The target was a Cache domain-containing protein from Burkholderiales.

Target sequence: MTKEEKMAQLLRYFMLGLCIFLFQSQVCLAAEESTPEQAKAMVKKAIAYYSANGREKTMAMVNDTNGMFNERDLYIVMYDLTGTVIAHGANKKLVGKNIIELRDVNGVLIMQEHLAAAKGKNDGWVNYKWPHPKKNELGNKSMYNEIVDDVMFACGIYR

Starting binder sequence: QREKLRRILKNPDEVLPRVQKIAVLFYGRNPDDDDDDDDDDVDFFDLLQFIGFLNQTDPDDPKYKEYLELFIDFVSKNEELMEIAEELE

Co-folded model of the target and the binder:
């Protein structure tokens, strides 16, 4: 190969490597961030599973941190309509706690807003301040909510 | 334990940021542990209640000091919470 042919081949490999690197960086950034649509879809998925399999199997699947309702940073929480946690995809030690009086740092009655959202307020969405697991700070959390029978299903993201 | 917490929370302007930091760091620990102590991992909800009471109460209101002392008592009885609080000093 001539000196010029070697240089051209090296430039092609460099340009190809740069394109692959830039593409992977964009895909990695997008893949790490859950969207409101993905949280809503997770709620719909849990409700469909509930309709097919019943309450007990759904609670077990939600509580399984390796189950079908745990994906990236998304998980499902199930509540009864009094504000008691009945299943929790991130921390099953929260199961059995009633949080109807819990407020965020701005005084938002978190669970009461969840219930209002599930009844149609703000198209099913509630916003409040909640600890961010990766930033050691309070973040802006948005939770989508739907009620089926006597159970509320919720899934959220940090904005 | 209580006197150390009172020192950590002595500056009125730093109370809410530090109480919030304690709660955030506690929330970030592994929540998947088996149920060997029913209330330790749910102490986070109680921490949020204390933050809410403090944030909504005028620092000059006698109830503010009352809520702060309840928070101090609560944290002083939990080894992990005390370890977290001591790291803020």
């Amino acid at each position: 190969m001539t000196k010029e042919e070697k240089m051209a081949q090296l430039l092609r490999y460099f340009m190809l490597g740069l394109c692959i690197f830039l593409f992977q960086s964009q895909v990695c950034l997008a893949a790490e961030e859950s969207t409101p649509e993905q949280a809503k879809a997770m709620v719909k998925k849990a409700i469909a599973y509930y309709s097919a399999n019943g309450r007990e199997k759904t609670m077990a699947m939600v509580n399984d941190t390796n189950g079908m309702f745990n994906e990236r940073d998304l998980y499902i929480v199930m509540y009864d309509l009094t504000g008691t946690v009945i299943a929790h995809g991130a921390n099953k030690k929260l199961v059995g706690k009633n949080i109807i009086e819990l407020r965020d740092v701005n005084g938002v009655l978190i669970m009461q807003e969840h219930l209002a959202a599930a009844k149609g307020k703000n198209d099913g969405w509630v916003n409040y301040k909640w600890p961010h697991p990766k930033k050691n700070e309070l973040g802006n959390k948005s939770m989508y909510n739907e009620i089926v029978d006597d159970v509320m299903f919720a899934c959220g993201i940090y904005r | 334990q209580r006197e150390k917490l009172r020192r950590i929370l002595k500056n009125p302007d730093e109370v809410l940021p530090r109480v919030q930091k304690i709660a955030v760091l506690f929330y970030g620990r592994n929540p998947d542990d088996d149920d060997d102590d029913d209330d330790d991992d749910v102490d986070f909800f109680d921490l949020l209640q204390f933050i809410g009471f403090l944030n909504q109460t005028d620092p000059d209101d006698p109830k503010y000091k009352e809520y702060l002392e309840l928070f101090i008592d609560f944290v002083s009885k939990n080894e992990e919470l005390m370890e977290i609080a001591e790291e803020l000093e």

Every structure here, and every verdict on whether a mutation helped, hurt or made no difference to binding, came from computation rather than measurement.

## Round 1: V24D

V24D, in the binder's second helix, made predicted affinity far lower than for the starting design, which remained the reference. The valine had nestled among the target's P131, N136, E137 and L138, and with aspartate the model could not place the binder reliably. Covering a negative charge next to nonpolar side chains and a glutamate was probably too costly.

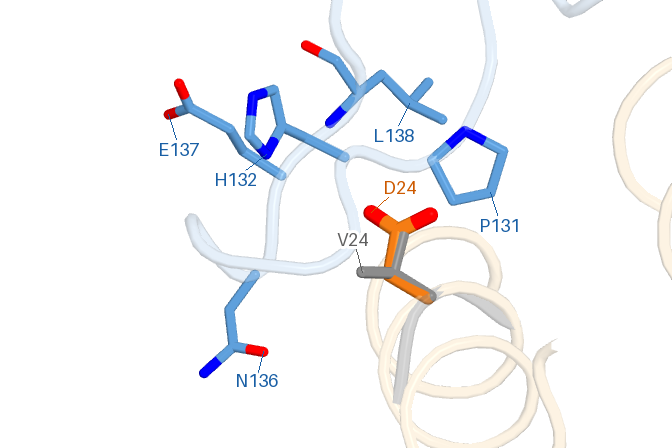
V24D laid onto the earlier design's pose near target P131, N136, E137 and L138, with the old side chain gray, the new one orange and target residues blue. Dashes in these pictures mark polar contacts in a single prediction; the text follows the consensus of the predictions, so the two can differ.

## Round 2: D33L

With D33L, in a binder loop, the design was less likely to bind, by the model, and the mutation was dropped. The aspartate had only grazed the target's K93, yet the leucine variant had no dependable binding mode. A bulky, greasy side chain may have suited this polar spot poorly, though so faint a contact explained little.

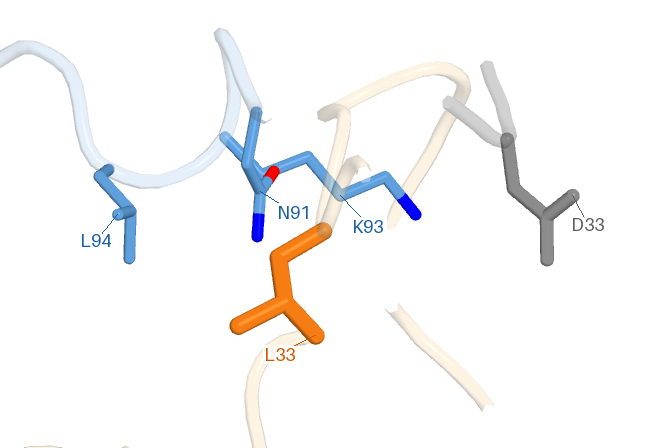
D33L laid onto the earlier design's pose, with target N91, K93 and L94.

## Round 3: Q20E

Predicted affinity was higher with Q20E, in the second helix, and this design became the reference. Glutamate leaned against the target's L138 just as glutamine had. Elsewhere, binder D41 gained a salt bridge to target K97, while binder V24 lost contact with P131. The extra negative charge may have suited a target site rich in lysines, but the local contact did not account for the gain.

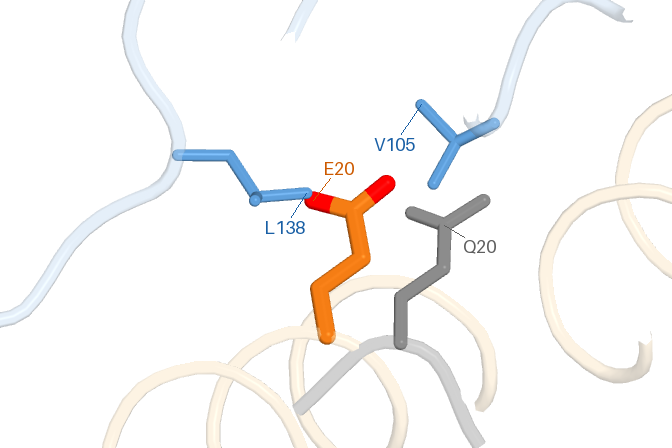
Q20E with target V105 and L138.

## Round 4: V24Q

The modelled interface deteriorated sharply with V24Q, which was discarded. In the reference, the valine rested against the target's N136, E137 and L138, whereas glutamine left the binder's placement uncertain. Since a neutral polar residue had now failed as well as aspartate, charge alone was an unlikely explanation. The site seemed to favor something compact and hydrophobic.

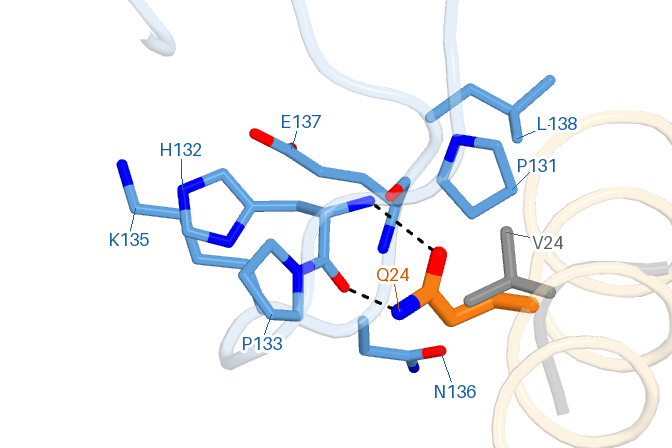
V24Q with target residues including P131, N136, E137 and L138.

## Round 5: F44Y

F44Y, in the third helix, left the binder much less likely to bind, by the model, so phenylalanine stayed. Its ring had lain against the target's W130 and P131, both natural partners for an aromatic group. Tyrosine added only a hydroxyl, but no trustworthy complex emerged. That hydroxyl presumably lacked either room or a hydrogen-bond partner.

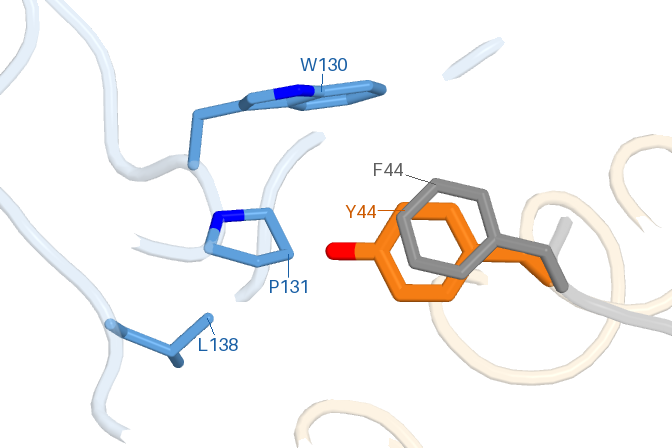
F44Y with target W130, P131 and L138.

## Round 6: E20M

E20M lowered predicted affinity, and the reference kept its glutamate. Methionine touched the target's L138 just as glutamate had, so offering that leucine a more hydrophobic neighbor brought no benefit. With glutamate ahead of both glutamine and methionine, the negative charge looked like the useful feature.

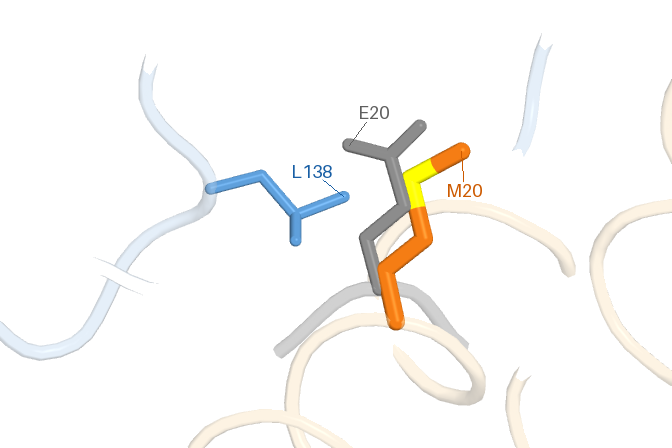
E20M with target L138.

## Round 7: P31K

The modelled interface improved with P31K, at the end of the second helix, and the mutation was carried forward. Proline had merely brushed the target's A90 through K93, while lysine settled against N91. The gain came despite the loss of a salt bridge from binder D40 to target K93 and of a contact between binder L48 and target W130. Either the new side chain helped, or removing proline let the helix end adopt a better shape.

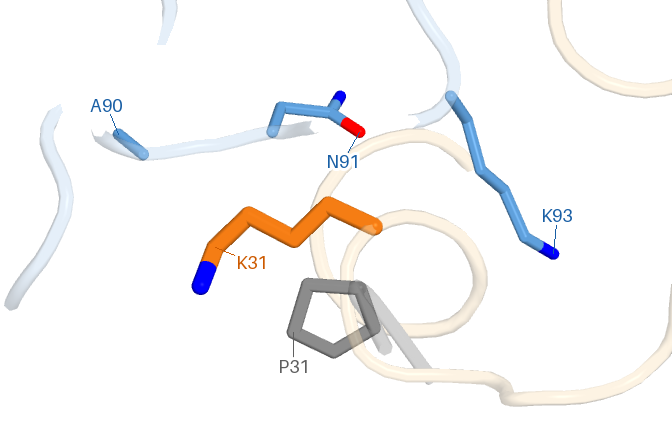
P31K with target A90, N91 and K93.

## Round 8: K65Q

K65Q, in the fourth helix, left predicted affinity about the same and was not adopted. Neither lysine nor glutamine made lasting contact with the target. Exchanging one long polar residue for another away from the interface had little to disturb.

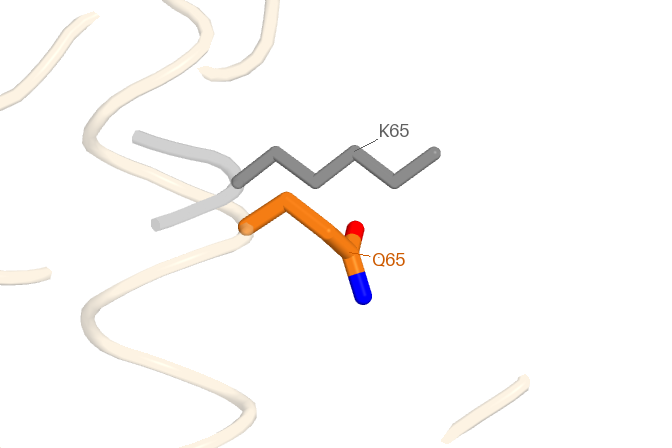
K65Q, with no target residue close enough to be drawn.

## Round 9: N55K

N55K, in the third helix, made the design more likely to bind, by the model, and joined the reference. Asparagine had hydrogen-bonded to the target's N106 and to the backbone of V105. Lysine kept only the N106 bond, while binder Y27 gained a hydrogen bond to target N91. The longer, more flexible side chain may have reached N106 while letting the binder sit better overall, though the contacts did not settle this.

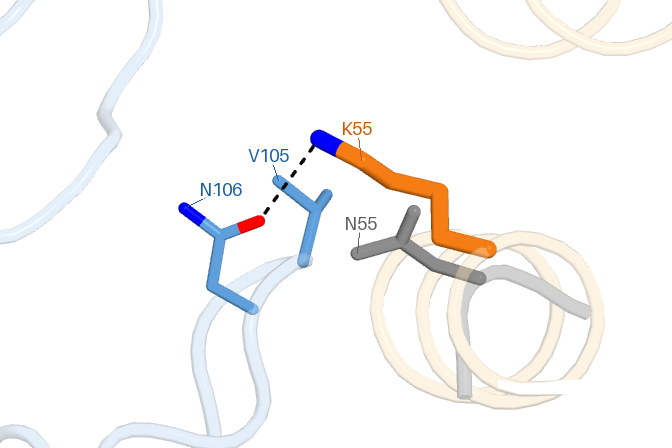
N55K with target V105 and N106.

## Round 10: F45Y

Predicted affinity was much lower with F45Y, also in the third helix, and the reference was unchanged. Both rings pressed against the target's L94, I99 and L102, so the residues contacted gave no explanation by themselves. All of these partners are hydrophobic, however, and a hydroxyl placed among them would probably give up water without gaining a hydrogen bond in return.

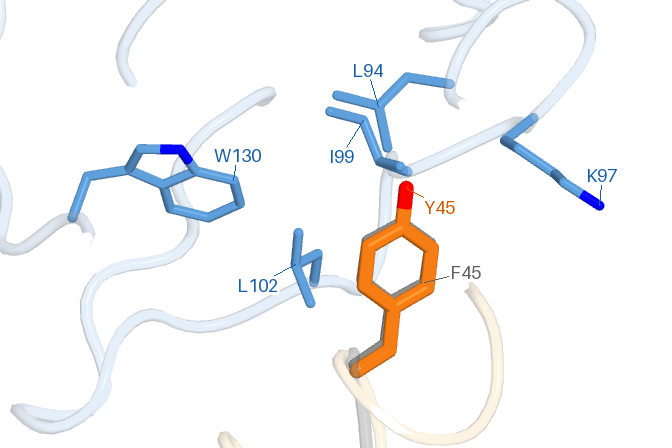
F45Y with target L94, K97, I99, L102 and W130.

## Round 11: K21E

The modelled interface held roughly steady under K21E, in the second helix, and lysine was retained. It had donated a hydrogen bond to the backbone of the target's N136, a residue that glutamate only skimmed. Losing the bond and reversing the charge cost little, suggesting that this interaction was dispensable, perhaps because water could replace it.

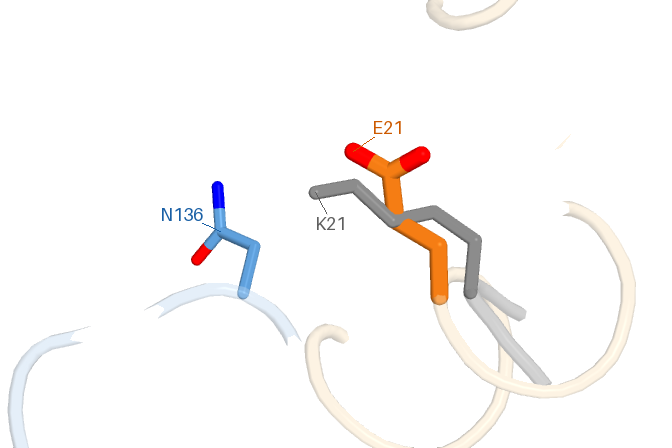
K21E with target N136.

## Round 12: F44L

F44L reduced predicted affinity greatly and was set aside. Where phenylalanine had met the target's W130 and P131, leucine gave no convincing docked arrangement. Hydrophobicity alone was apparently insufficient. Taken with the tyrosine result, this suggested a need for a broad, flat ring with no polar tip.

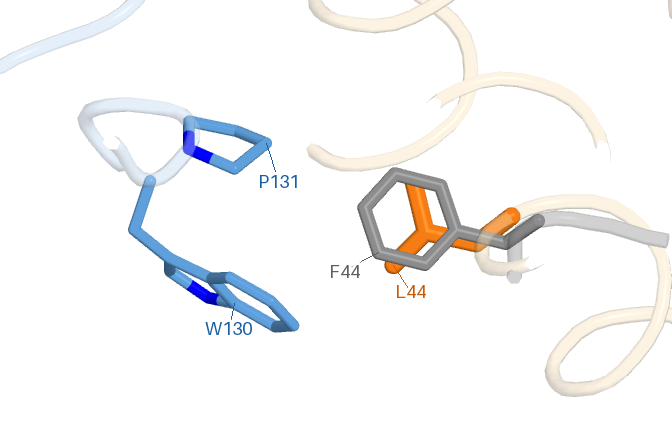
F44L with target W130 and P131.

## Round 13: L48F

With L48F, in the third helix, the modelled interface deteriorated, so leucine remained. It had been in only loose contact with the target's L102 through V105 and W130. Phenylalanine made firmer contact with D104, V105, W130 and L138, but binder D41 no longer lay against target K97. The larger ring may have wedged the helix away from its preferred position, outweighing the added contact.

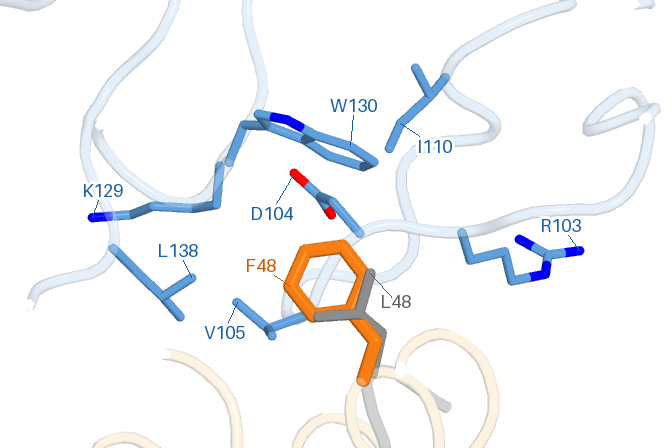
L48F with target residues including D104, V105, W130 and L138.

## Round 14: G28K

G28K, in the second helix, raised predicted affinity and gave a new reference. Glycine had made no consistent contact with the target. Lysine reached along P133 and hydrogen-bonded to the backbone of H132 and K135, where carbonyl oxygens offer good partners for its amino group. Nearby, binder K21 exchanged its hydrogen bond to target N136 for simple contact. The new grip on this target loop probably drove the gain, and replacing glycine may also have steadied the helix.

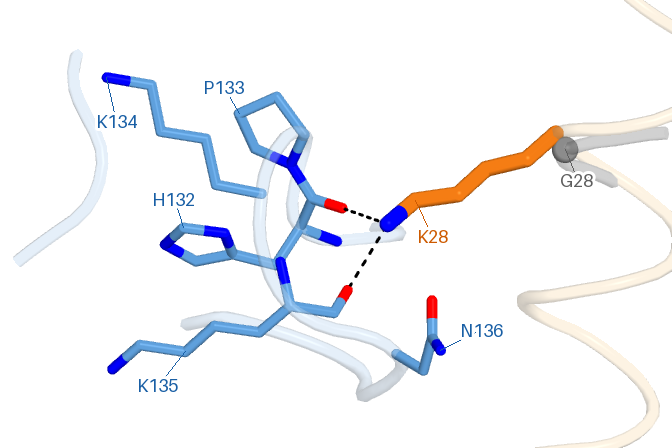
G28K with the target loop from H132 to N136.

## Round 15: D33A

By the model, the binder was about as likely to bind with D33A, which was not taken forward. Both aspartate and alanine hydrogen-bonded to the target's K93 through their own backbone, and in the variant binder D35 gained a salt bridge to that lysine. The charge at position 33 thus seemed unnecessary here. Leucine's earlier setback may have reflected its bulk, although it was tested in a different background.

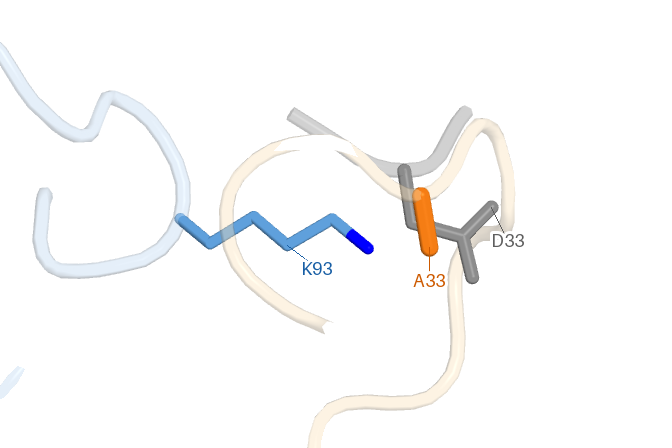
D33A with target K93.

## Round 16: Q49G

Predicted affinity hardly moved with Q49G, in the third helix, and glutamine was kept. Neither residue engaged the target in a sustained way. Glycine tends to destabilize helices, but no such penalty was evident in this prediction.

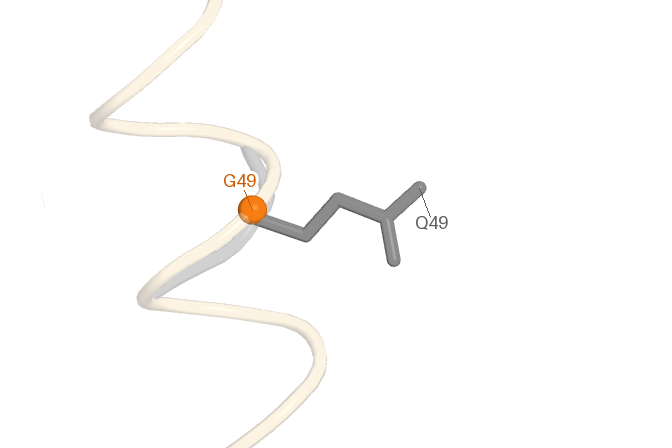
Q49G, with no target residue near enough to be drawn.

## Round 17: K31A

K31A left the modelled interface about as good as before, and the reference stood. Alanine touched the target's N91 as lysine had, and binder K28 picked up a hydrogen bond to the backbone of target P133. Because a methyl group served about as well as lysine, the earlier gain at this position probably came from removing proline.

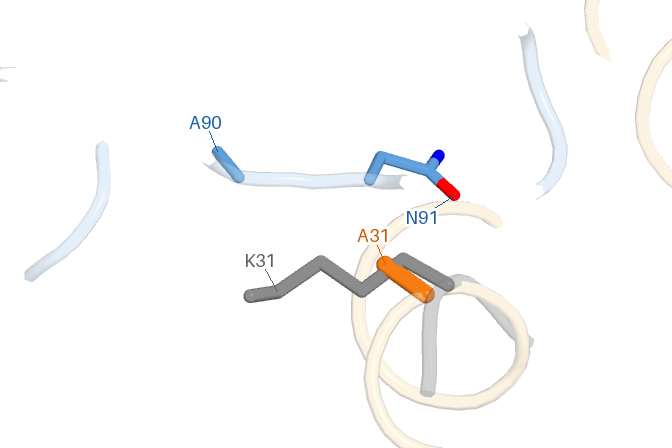
K31A with target A90 and N91.

## The resulting design

The best design was the reference from round 14, carrying Q20E, G28K, P31K and N55K. Its predicted affinity was far higher than that of the start, and its interface was modelled with confidence.

Final binder sequence: QREKLRRILKNPDEVLPRVEKIAVLFYKRNKDDDDDDDDDDVDFFDLLQFIGFLKQTDPDDPKYKEYLELFIDFVSKNEELMEIAEELE

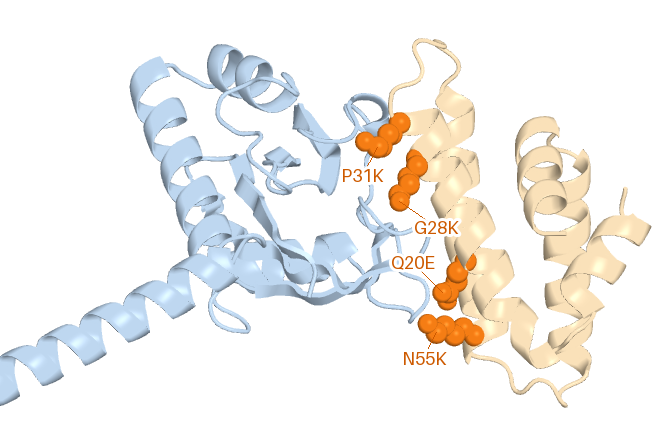
The whole final complex, with the target pale blue, the binder pale orange and the side chains that differ from the start as orange spheres.

## What this target wants

The predictions favored a precisely fitted hydrophobic core on the binder's second and third helices. That meant a compact nonpolar residue at 24 against the target's P131 and N136 to L138, phenylalanine at 44 against W130 and P131, and phenylalanine at 45 against L94, I99 and L102.

Around this core, they favored glutamate at 20, lysine at 28 to reach the target's H132 to K135 backbone, lysine at 55 beside V105 and N106, and lysine or alanine at 31. Binder Y27 also hydrogen-bonded to target N91 and W130, L25 and I51 touched N136 and V105 respectively, and D38 and D41 formed salt bridges with K97, but none of these binder positions was tested. Positions 21, 49 and 65 tolerated the substitutions tried, and 33 accepted alanine.

The changes to avoid, by these predictions, were above all polar residues at 24, a hydroxyl on either core phenylalanine, and leucine at 44. Proline at 31 and extra hydrophobic bulk at 20, 33 or 48 were also disfavored.